Biochemist: The target is 6-carboxy-5,6,7,8-tetrahydropterin synthase from Planctomycetota. Its sequence: MFQVVRKFQFCYGHRLLWYEGKCRFLHGHNAIAHIALEASRLNPQGMVLDFGELKRRLGQWIEENLDHRMILHRLDPVVPILQEAGETLFLLDVNPTAEHLAQLLYQEGVRLGLPVVEVALWETPHCRAGFRGPALANNSQMGQIGCINGQLIPPRNPAPGQPPTLPPSGQIQ

The site spans several strands, nearby loops and short helical stretches. Our starting minibinder is 77 residues long: GKIKFLDKELRDEFSIEGLKNFFKFSKKDEEEMSDAFSDEEIREDLEWFFERFGKILKKLFGIDIPKEDFEELMKER

In silico complex, binder last:
């Protein structure tokens, strides 16, 4: 197998719901995603993929959807506050952990027809979160993250093991 | 009752102390990324975060956070 890796840099804000650590506070990252591609055969130019094509497809999606966005769980009580203030958000149906963002980038790479096999996300210089999957995964039932403000792939029925529906953090009896 | 508890949890998480903790946490992590991001990029992105946090504080408390407070936070160790 031939392998190439390209990195992408972007900025986002997020917080984690249902969590007692520091990440429950809204905070931001200048993040680096490493996108690993694999192929058994090279194209006529001897490449796995043109890196300019990778940049144009996945890089543009990141710029349009994730870069300089608040990435939040759709049930986060800050969502309506930011929307009323005129902010465009990127909303997930799971906690926006580095692991889920790595999975999201993998699934978007596959949906864009890219032979992505691994995404590694660095939110800090100390910790890496990754997601690995087959190159060009088909429409088989893999766990997938649904998003409301992403445009590329409609949400599917959740695979087994999806997070349960939790009450918004602000609904306390 | 329930609305008051919601506002209290949000007020605790988005208080002035919360803003300082968030900024300190984000600033440290962003400055450690300096090999990949320029000082100007880091500053601009921290300002972008400060402005968004300010929108939440305005909605929750009616507080306008002046730009000078961002400059003071950038000077902290």
């Amino acid at each position: 197998m031939f392998q190439v890796v390209r990195k992408f840099q972007f900025c986002y804000g997020h917080r984690l719901l249902w969590y007692e650590g520091k990440c429950r506070f809204l905070h931001g990252h200048n993040a680096i995603a490493h996108i690993a591609l694999e192929a058994s055969r090279l194209n006529p130019q001897g490449m796995v993929l043109d890196f300019g094509e990778l940049k144009r497809r996945l890089g543009q999606w990141i710029e349009e959807n994730l870069d300089h966005r608040m990435i939040l769980h759709r049930l986060d009580p800050v969502v309506p506050i930011l929307q009323e203030a005129g902010e465009t958000l990127f909303l997930l149906d799971v906690n926006p952990t580095a692991e889920h963002l790595a999975q999201l980038l993998y699934q978007e790479g596959v949906r864009l027809g890219l032979p992505v096999v691994e995404v590694a996300l660095w939110e800090t210089p100390h910790c890496r979160a990754g997601f690995r999957g087959p190159a060009l995964a088909n429409n088989s039932q893999m766990g997938q993250i649904g998003c409301i403000n992403g445009q590329l792939i409609p949400p599917r029925n959740p695979a087994p093991g999806q997070p349960p529906t939790l009450p918004p953090s602000g609904q306390i009896q | 009752g329930k609305i008051k508890f919601l506002d209290k949890e949000l007020r605790d998480e988005f208080s002035i102390e919360g803003l300082k903790n968030f900024f300190k946490f984000s600033k440290k992590d962003e400055e450690e990324m300096s090999d990949a991001f320029s000082d100007e990029e880091i500053r601009e992105d921290l300002e972008w975060f400060f402005e968004r946090f300010g929108k939440i504080l305005k909605k929750l408390f009616g507080i306008d956070i002046p730009k000078e407070d961002f400059e003071e936070l950038m000077k902290e160790r």

Structural biologist: It meets that site with three helices and their adjoining loops. Every structure and binding effect we discuss is computed, not observed.

Biochemist: Each design modifies the current lead, initially that starting binder. Take E13→L, in helix 1. The glutamate forms a salt bridge with target R15 and rests on target F25. Would I regret ordering it?

Structural biologist: Probably; predicted binding gets worse. Leucine still touches target F25 but cannot pair with the arginine, which likely explains the loss.

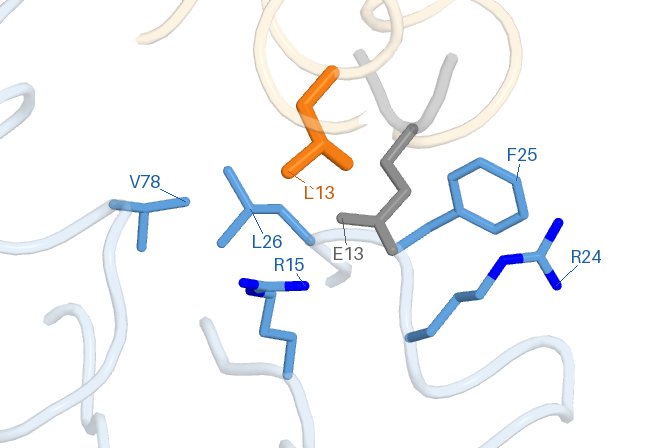
E13→L beside target R15 and F25, with the old side chain gray, the new one orange and target residues blue. These views use one predicted model apiece and draw its polar contacts as dashes; the text counts only contacts that most of the models share.

Biochemist: F49, in helix 3, lies against target C11, Y12 and G28. What would you expect F49→K to do to binding?

Structural biologist: Weaken it greatly. The model finds no reliable placement for the binder, perhaps because burying a charge in this snug spot is costly.

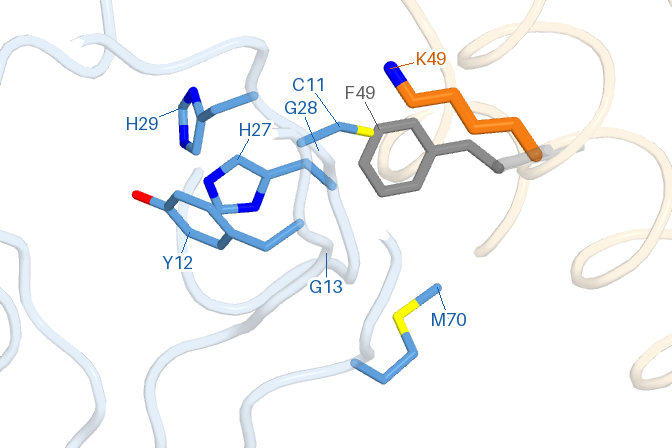
F49→K, overlaid on the earlier pose near target C11, Y12 and G28.

Biochemist: Now L6→Y, S26→T and W48→F. Loop residue L6 grazes target P77; S26, in helix 2, hydrogen-bonds to the target's G28 backbone; W48, in helix 3, covers target H68, R69 and M70. Together they impair recognition. True?

Structural biologist: True, by prediction. Tyrosine finds no stable partner, threonine keeps the hydrogen bond, and phenylalanine reaches only target H68. The smaller ring is a plausible cause, but it is not isolated here.

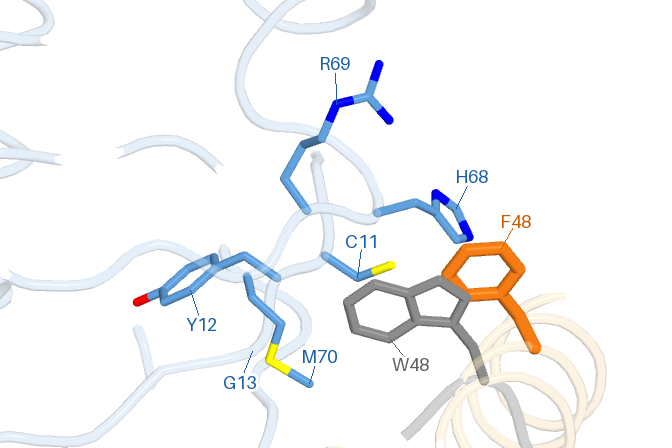
W48→F near target H68, R69 and M70.

Biochemist: M33, in helix 2, nestles against target I32, T124 and P125. Is M33→R a purchase I'd regret?

Structural biologist: Likely so; computed binding declines. Arginine retains only target P125. This largely nonpolar patch seems to suit a flexible, uncharged chain better.

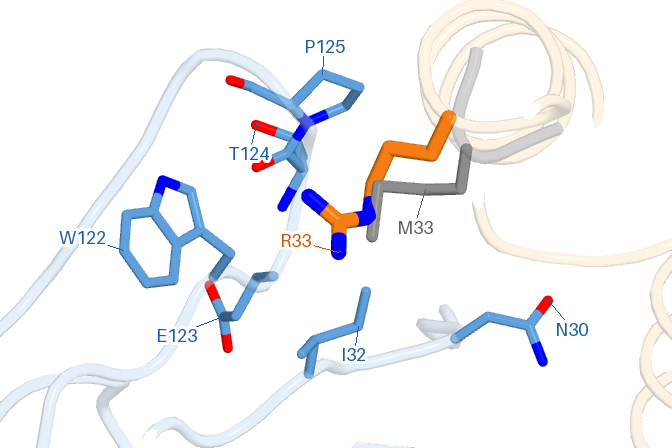
M33→R near target I32, T124 and P125.

Biochemist: Back to the tryptophan over target H68, R69 and M70. How should W48→Q affect binding?

Structural biologist: I expect it to be much weaker, and no convincing pose emerges. Glutamine can donate a hydrogen bond, as tryptophan can, but presumably cannot replace its broad, flat surface.

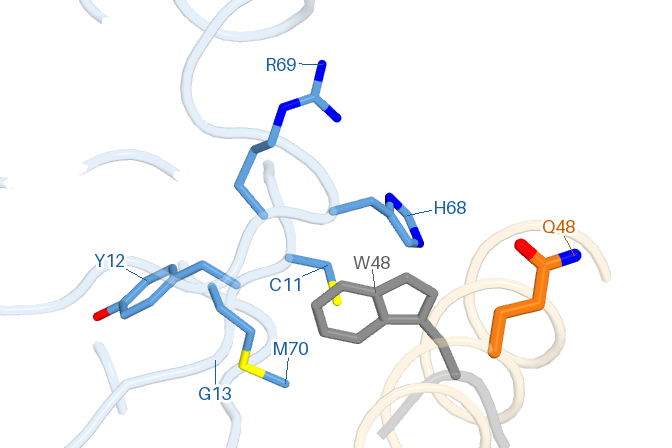
W48→Q, overlaid on the earlier pose near target H68, R69 and M70.

Biochemist: Suppose I say F49→L, replacing the ring against target C11, Y12 and G28, impairs recognition. True?

Structural biologist: Not true; predicted recognition improves, and this becomes the current lead. Leucine touches only target G28, while the binder's E30 gains contact there too. Given the lysine result, the spot probably wants a nonpolar side chain, and a smaller one may seat more easily.

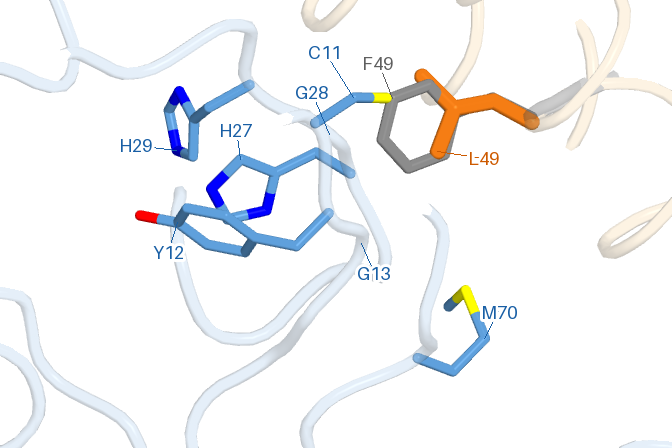
F49→L near target C11, Y12 and G28.

Biochemist: F37, in the loop after helix 2, leans on target Q9, N30 and I32. Would I be sorry to order F37→H?

Structural biologist: Very likely; modelled binding is far worse. Histidine hydrogen-bonds to target Q9 and N30 but leaves I32, and the binder's A36 loses its backbone bond to target Q9. The new polar contacts apparently cannot make up for phenylalanine's nonpolar packing.

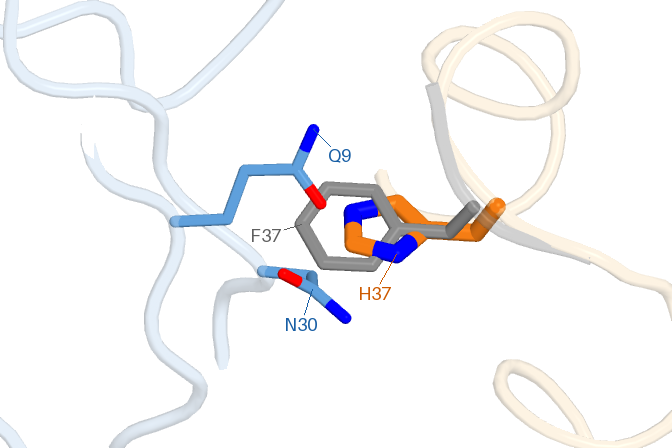
F37→H beside target Q9 and N30, with the old binder overlaid on the new pose.

Biochemist: In the current lead, W48 touches target C11 as well as H68, R69 and M70. What do you expect from W48→E?

Structural biologist: A steep fall in predicted binding, with no trustworthy pose. Even with target R69 nearby, a carboxylate seems a poor replacement for the large ring.

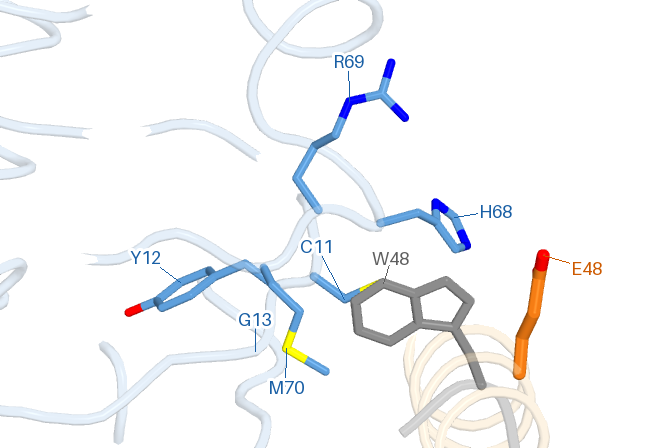
W48→E near target C11, H68, R69 and M70.

Biochemist: Next, E9→D, D29→N and D45→S. E9, in helix 1, has no lasting contact; D29, in helix 2, touches target H29 and T124; D45, in helix 3, touches target C11 and hydrogen-bonds to target N30 and H68. Is it true that recognition suffers?

Structural biologist: No, it is predicted to improve, so all three enter the current lead. The binder's D9 stays free and its N29 only brushes the old partners. Serine keeps target C11 and the bond to N30. Shedding negative charge at the interface may help, but no single substitution can take the credit.

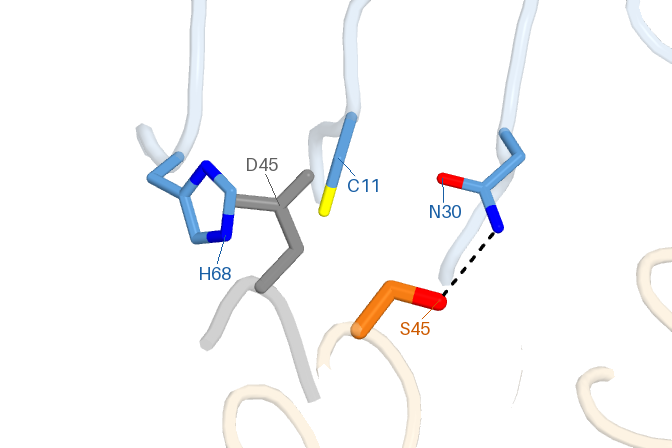
D45→S near target C11, N30 and H68.

Biochemist: Consider A36→E, E44→T and S45→P. The backbone of A36, in helix 2, bonds to target Q9, and the alanine touches target I32. In helix 3, E44 bonds to target H68, while S45 meets target C11 and N30. Would I regret these?

Structural biologist: Probably; binding is predicted to be far worse, and the binder cannot be placed with confidence. Proline removes serine's hydroxyl and can disrupt a helix, though either other substitution could contribute.

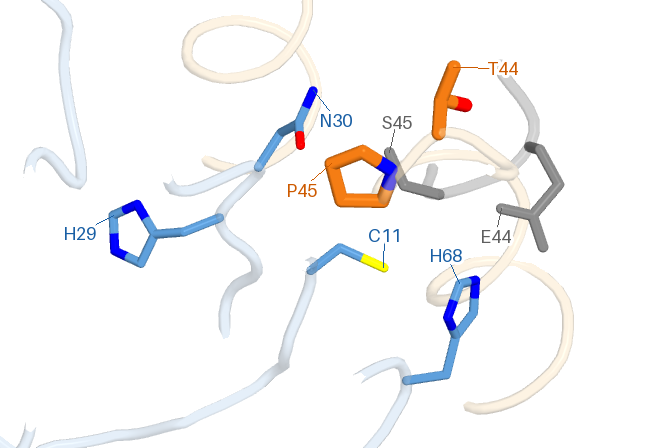
S45→P and E44→T near target C11, N30 and H68.

Biochemist: What should F22→H, E44→F and F53→A do? F22, in helix 2, rests on target F25; E44 bonds to target H68; F53, in helix 3, touches target L26.

Structural biologist: Sharply weaken binding, according to the model. Histidine touches target F25 and bonds to the L26 backbone, the new phenylalanine shifts to target C11, G28 and N30, and alanine loses contact. Removing aromatic bulk at 22 and 53 may also loosen the binder's fold, but the effects cannot be separated.

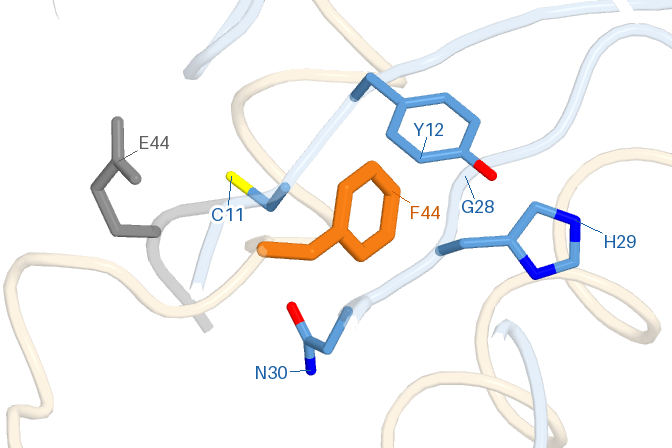
E44→F near target C11, G28 and N30, with the old binder overlaid on the new pose.

Biochemist: E30, in helix 2, touches target H29 and hydrogen-bonds to its backbone and to target N30. E30→I would impair recognition. True?

Structural biologist: Not true; computed recognition improves, and the isoleucine joins the current lead. It packs against target H29 and N30 without those bonds. Glutamate's bonds may not have repaid the cost of stripping water from its charge.

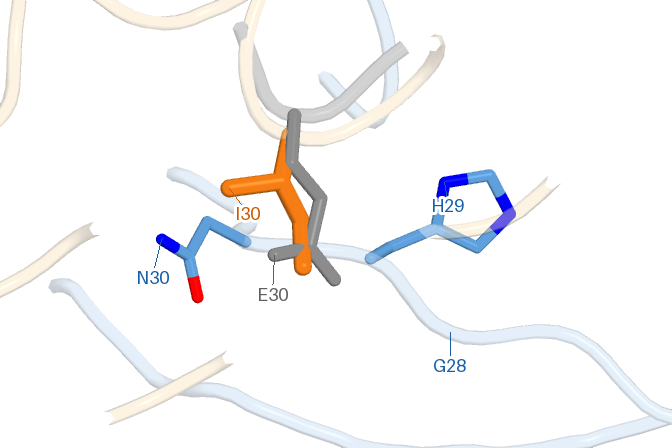
E30→I beside target H29 and N30.

Biochemist: Would I regret A36→Y? The alanine touches target I32, with its backbone bonded to target Q9.

Structural biologist: Not really; predicted binding is about the same, so the current lead stands. Tyrosine keeps target I32 but loses the backbone bond. There seems to be room for bulk, with no net reward.

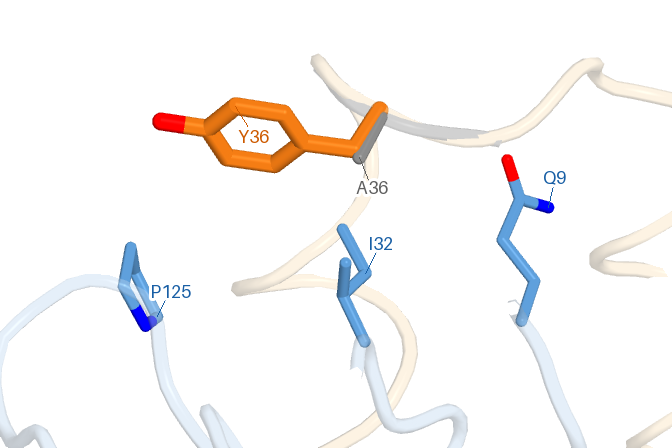
A36→Y near target Q9, I32 and P125.

Biochemist: How would E13→K, F25→I and F37→H affect binding? E13 pairs with target R15, touches target F25 and now bonds to the target's L26 backbone. The binder's F25, in helix 2, covers target K22, C23 and H27, and F37 meets target Q9, N30 and I32.

Structural biologist: Weaken it, in the prediction. Lysine lies against target R24 and F25 without the salt bridge, isoleucine keeps only target H27, and histidine retains all of phenylalanine's partners. Charge reversal could hurt, but histidine was unfavorable alone too, so the cause is uncertain.

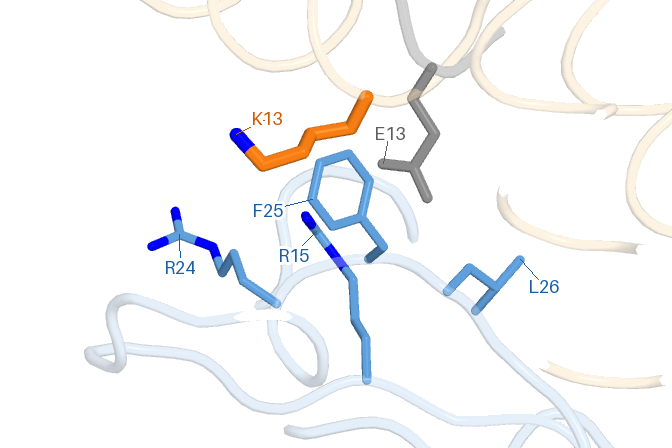
E13→K near target R15, R24 and F25.

Biochemist: Take F22→L, S26→A and F37→E. F22 now touches target L26 and H27, S26 bonds to the target's G28 backbone, and F37 sits on target Q9, N30 and I32. Recognition would be impaired: true?

Structural biologist: True, and severely so in the model. Leucine settles on target F25 and L26, alanine touches target H27 and G28 without the hydrogen bond, and glutamate makes no steady contact. Losing the ring at 37 fits the histidine results, though all three may contribute.

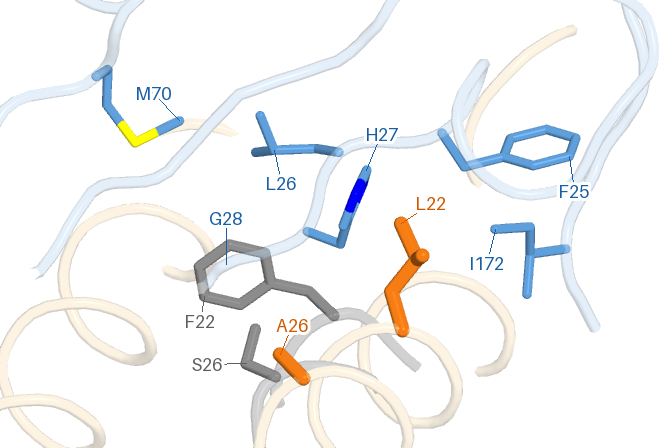
F22→L and S26→A near target F25, L26, H27 and G28.

Biochemist: E13→Q alters the glutamate that meets target R15, F25 and L26. Would I regret it?

Structural biologist: Probably; expected binding is worse. Glutamine keeps target F25 and the bond to the L26 backbone but loses the salt bridge. Since its shape is so similar, the negative charge itself likely matters.

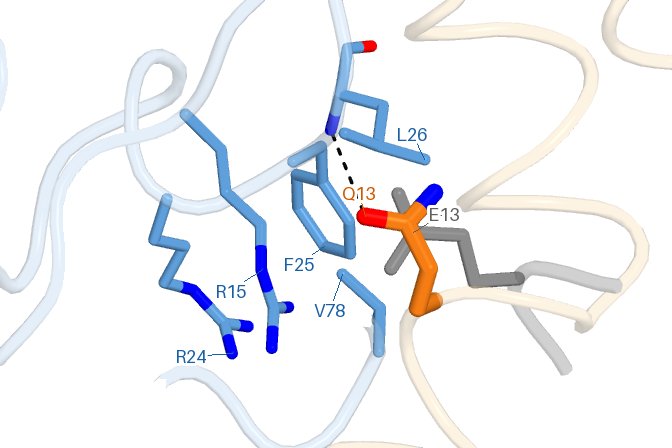
E13→Q near target R15, F25 and L26.

Biochemist: What about K2→L, F25→R and S26→T? K2, in the opening loop, has no stable contact; the binder's F25 covers target K22, C23 and H27; S26 bonds to the target's G28 backbone.

Structural biologist: Probably little effect on binding, so the current lead stays. Leucine reaches target P80, arginine touches target F25 and bonds to the L26 backbone, and threonine keeps serine's bond. The binder's E13 loses its salt bridge, so the new contacts may be offsetting a loss.

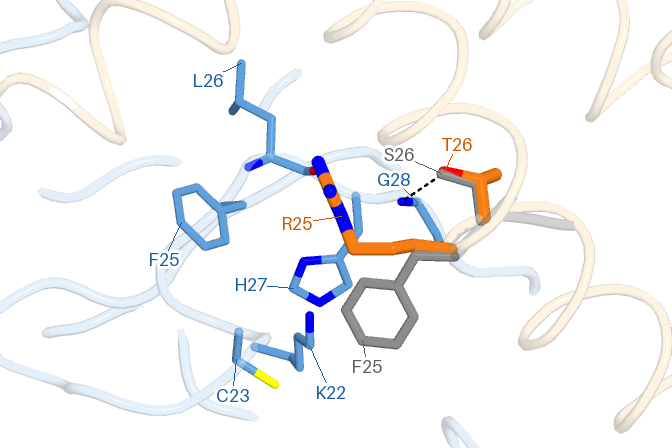
F25→R and S26→T near target K22, F25, L26 and G28.

Biochemist: S26 touches target G28 and bonds to its backbone. S26→T alone impairs recognition. True?

Structural biologist: Not true; predicted recognition holds steady, and serine stays. Threonine makes the same contacts with target G28, so its extra methyl appears tolerated.

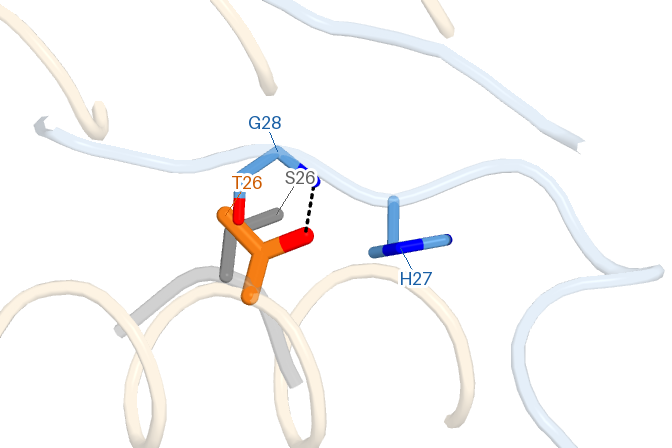
S26→T beside target H27 and G28.

Biochemist: Which design is best overall?

Structural biologist: The one carrying E9→D, D29→N, E30→I, D45→S and F49→L. Its modelled interface is confident, and its predicted binding is far better than the starting binder's. Its sequence: GKIKFLDKDLRDEFSIEGLKNFFKFSKKNIEEMSDAFSDEEIRESLEWLFERFGKILKKLFGIDIPKEDFEELMKER

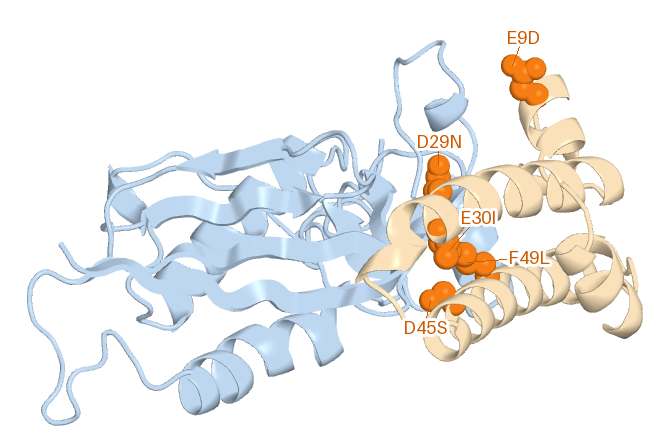
The final complex, with the target pale blue, the binder pale orange and side chains that differ from the start as orange spheres.

Biochemist: What does this target want from a binder?

Structural biologist: The predictions favor a largely nonpolar center: tryptophan at binder position 48 over target C11, Y12, H68 and R69; phenylalanine at 37 against target Q9, N30 and I32; and methionine at 33 between target I32 and the W122–P125 stretch. They prefer leucine at 49 beside target G28, and isoleucine at 30 against target H29 and N30.

Around that center they favor glutamate at 13 for target R15, and accept serine or threonine at 26 for the target's G28 backbone. Asparagine at 29 and serine at 45 are supported only together with aspartate at 9, while 36 tolerates tyrosine. They argue against a positive charge at 33 or 49, polar replacements for the rings at 37 and 48, and neutralizing 13, even where a substitution keeps or adds hydrogen bonds.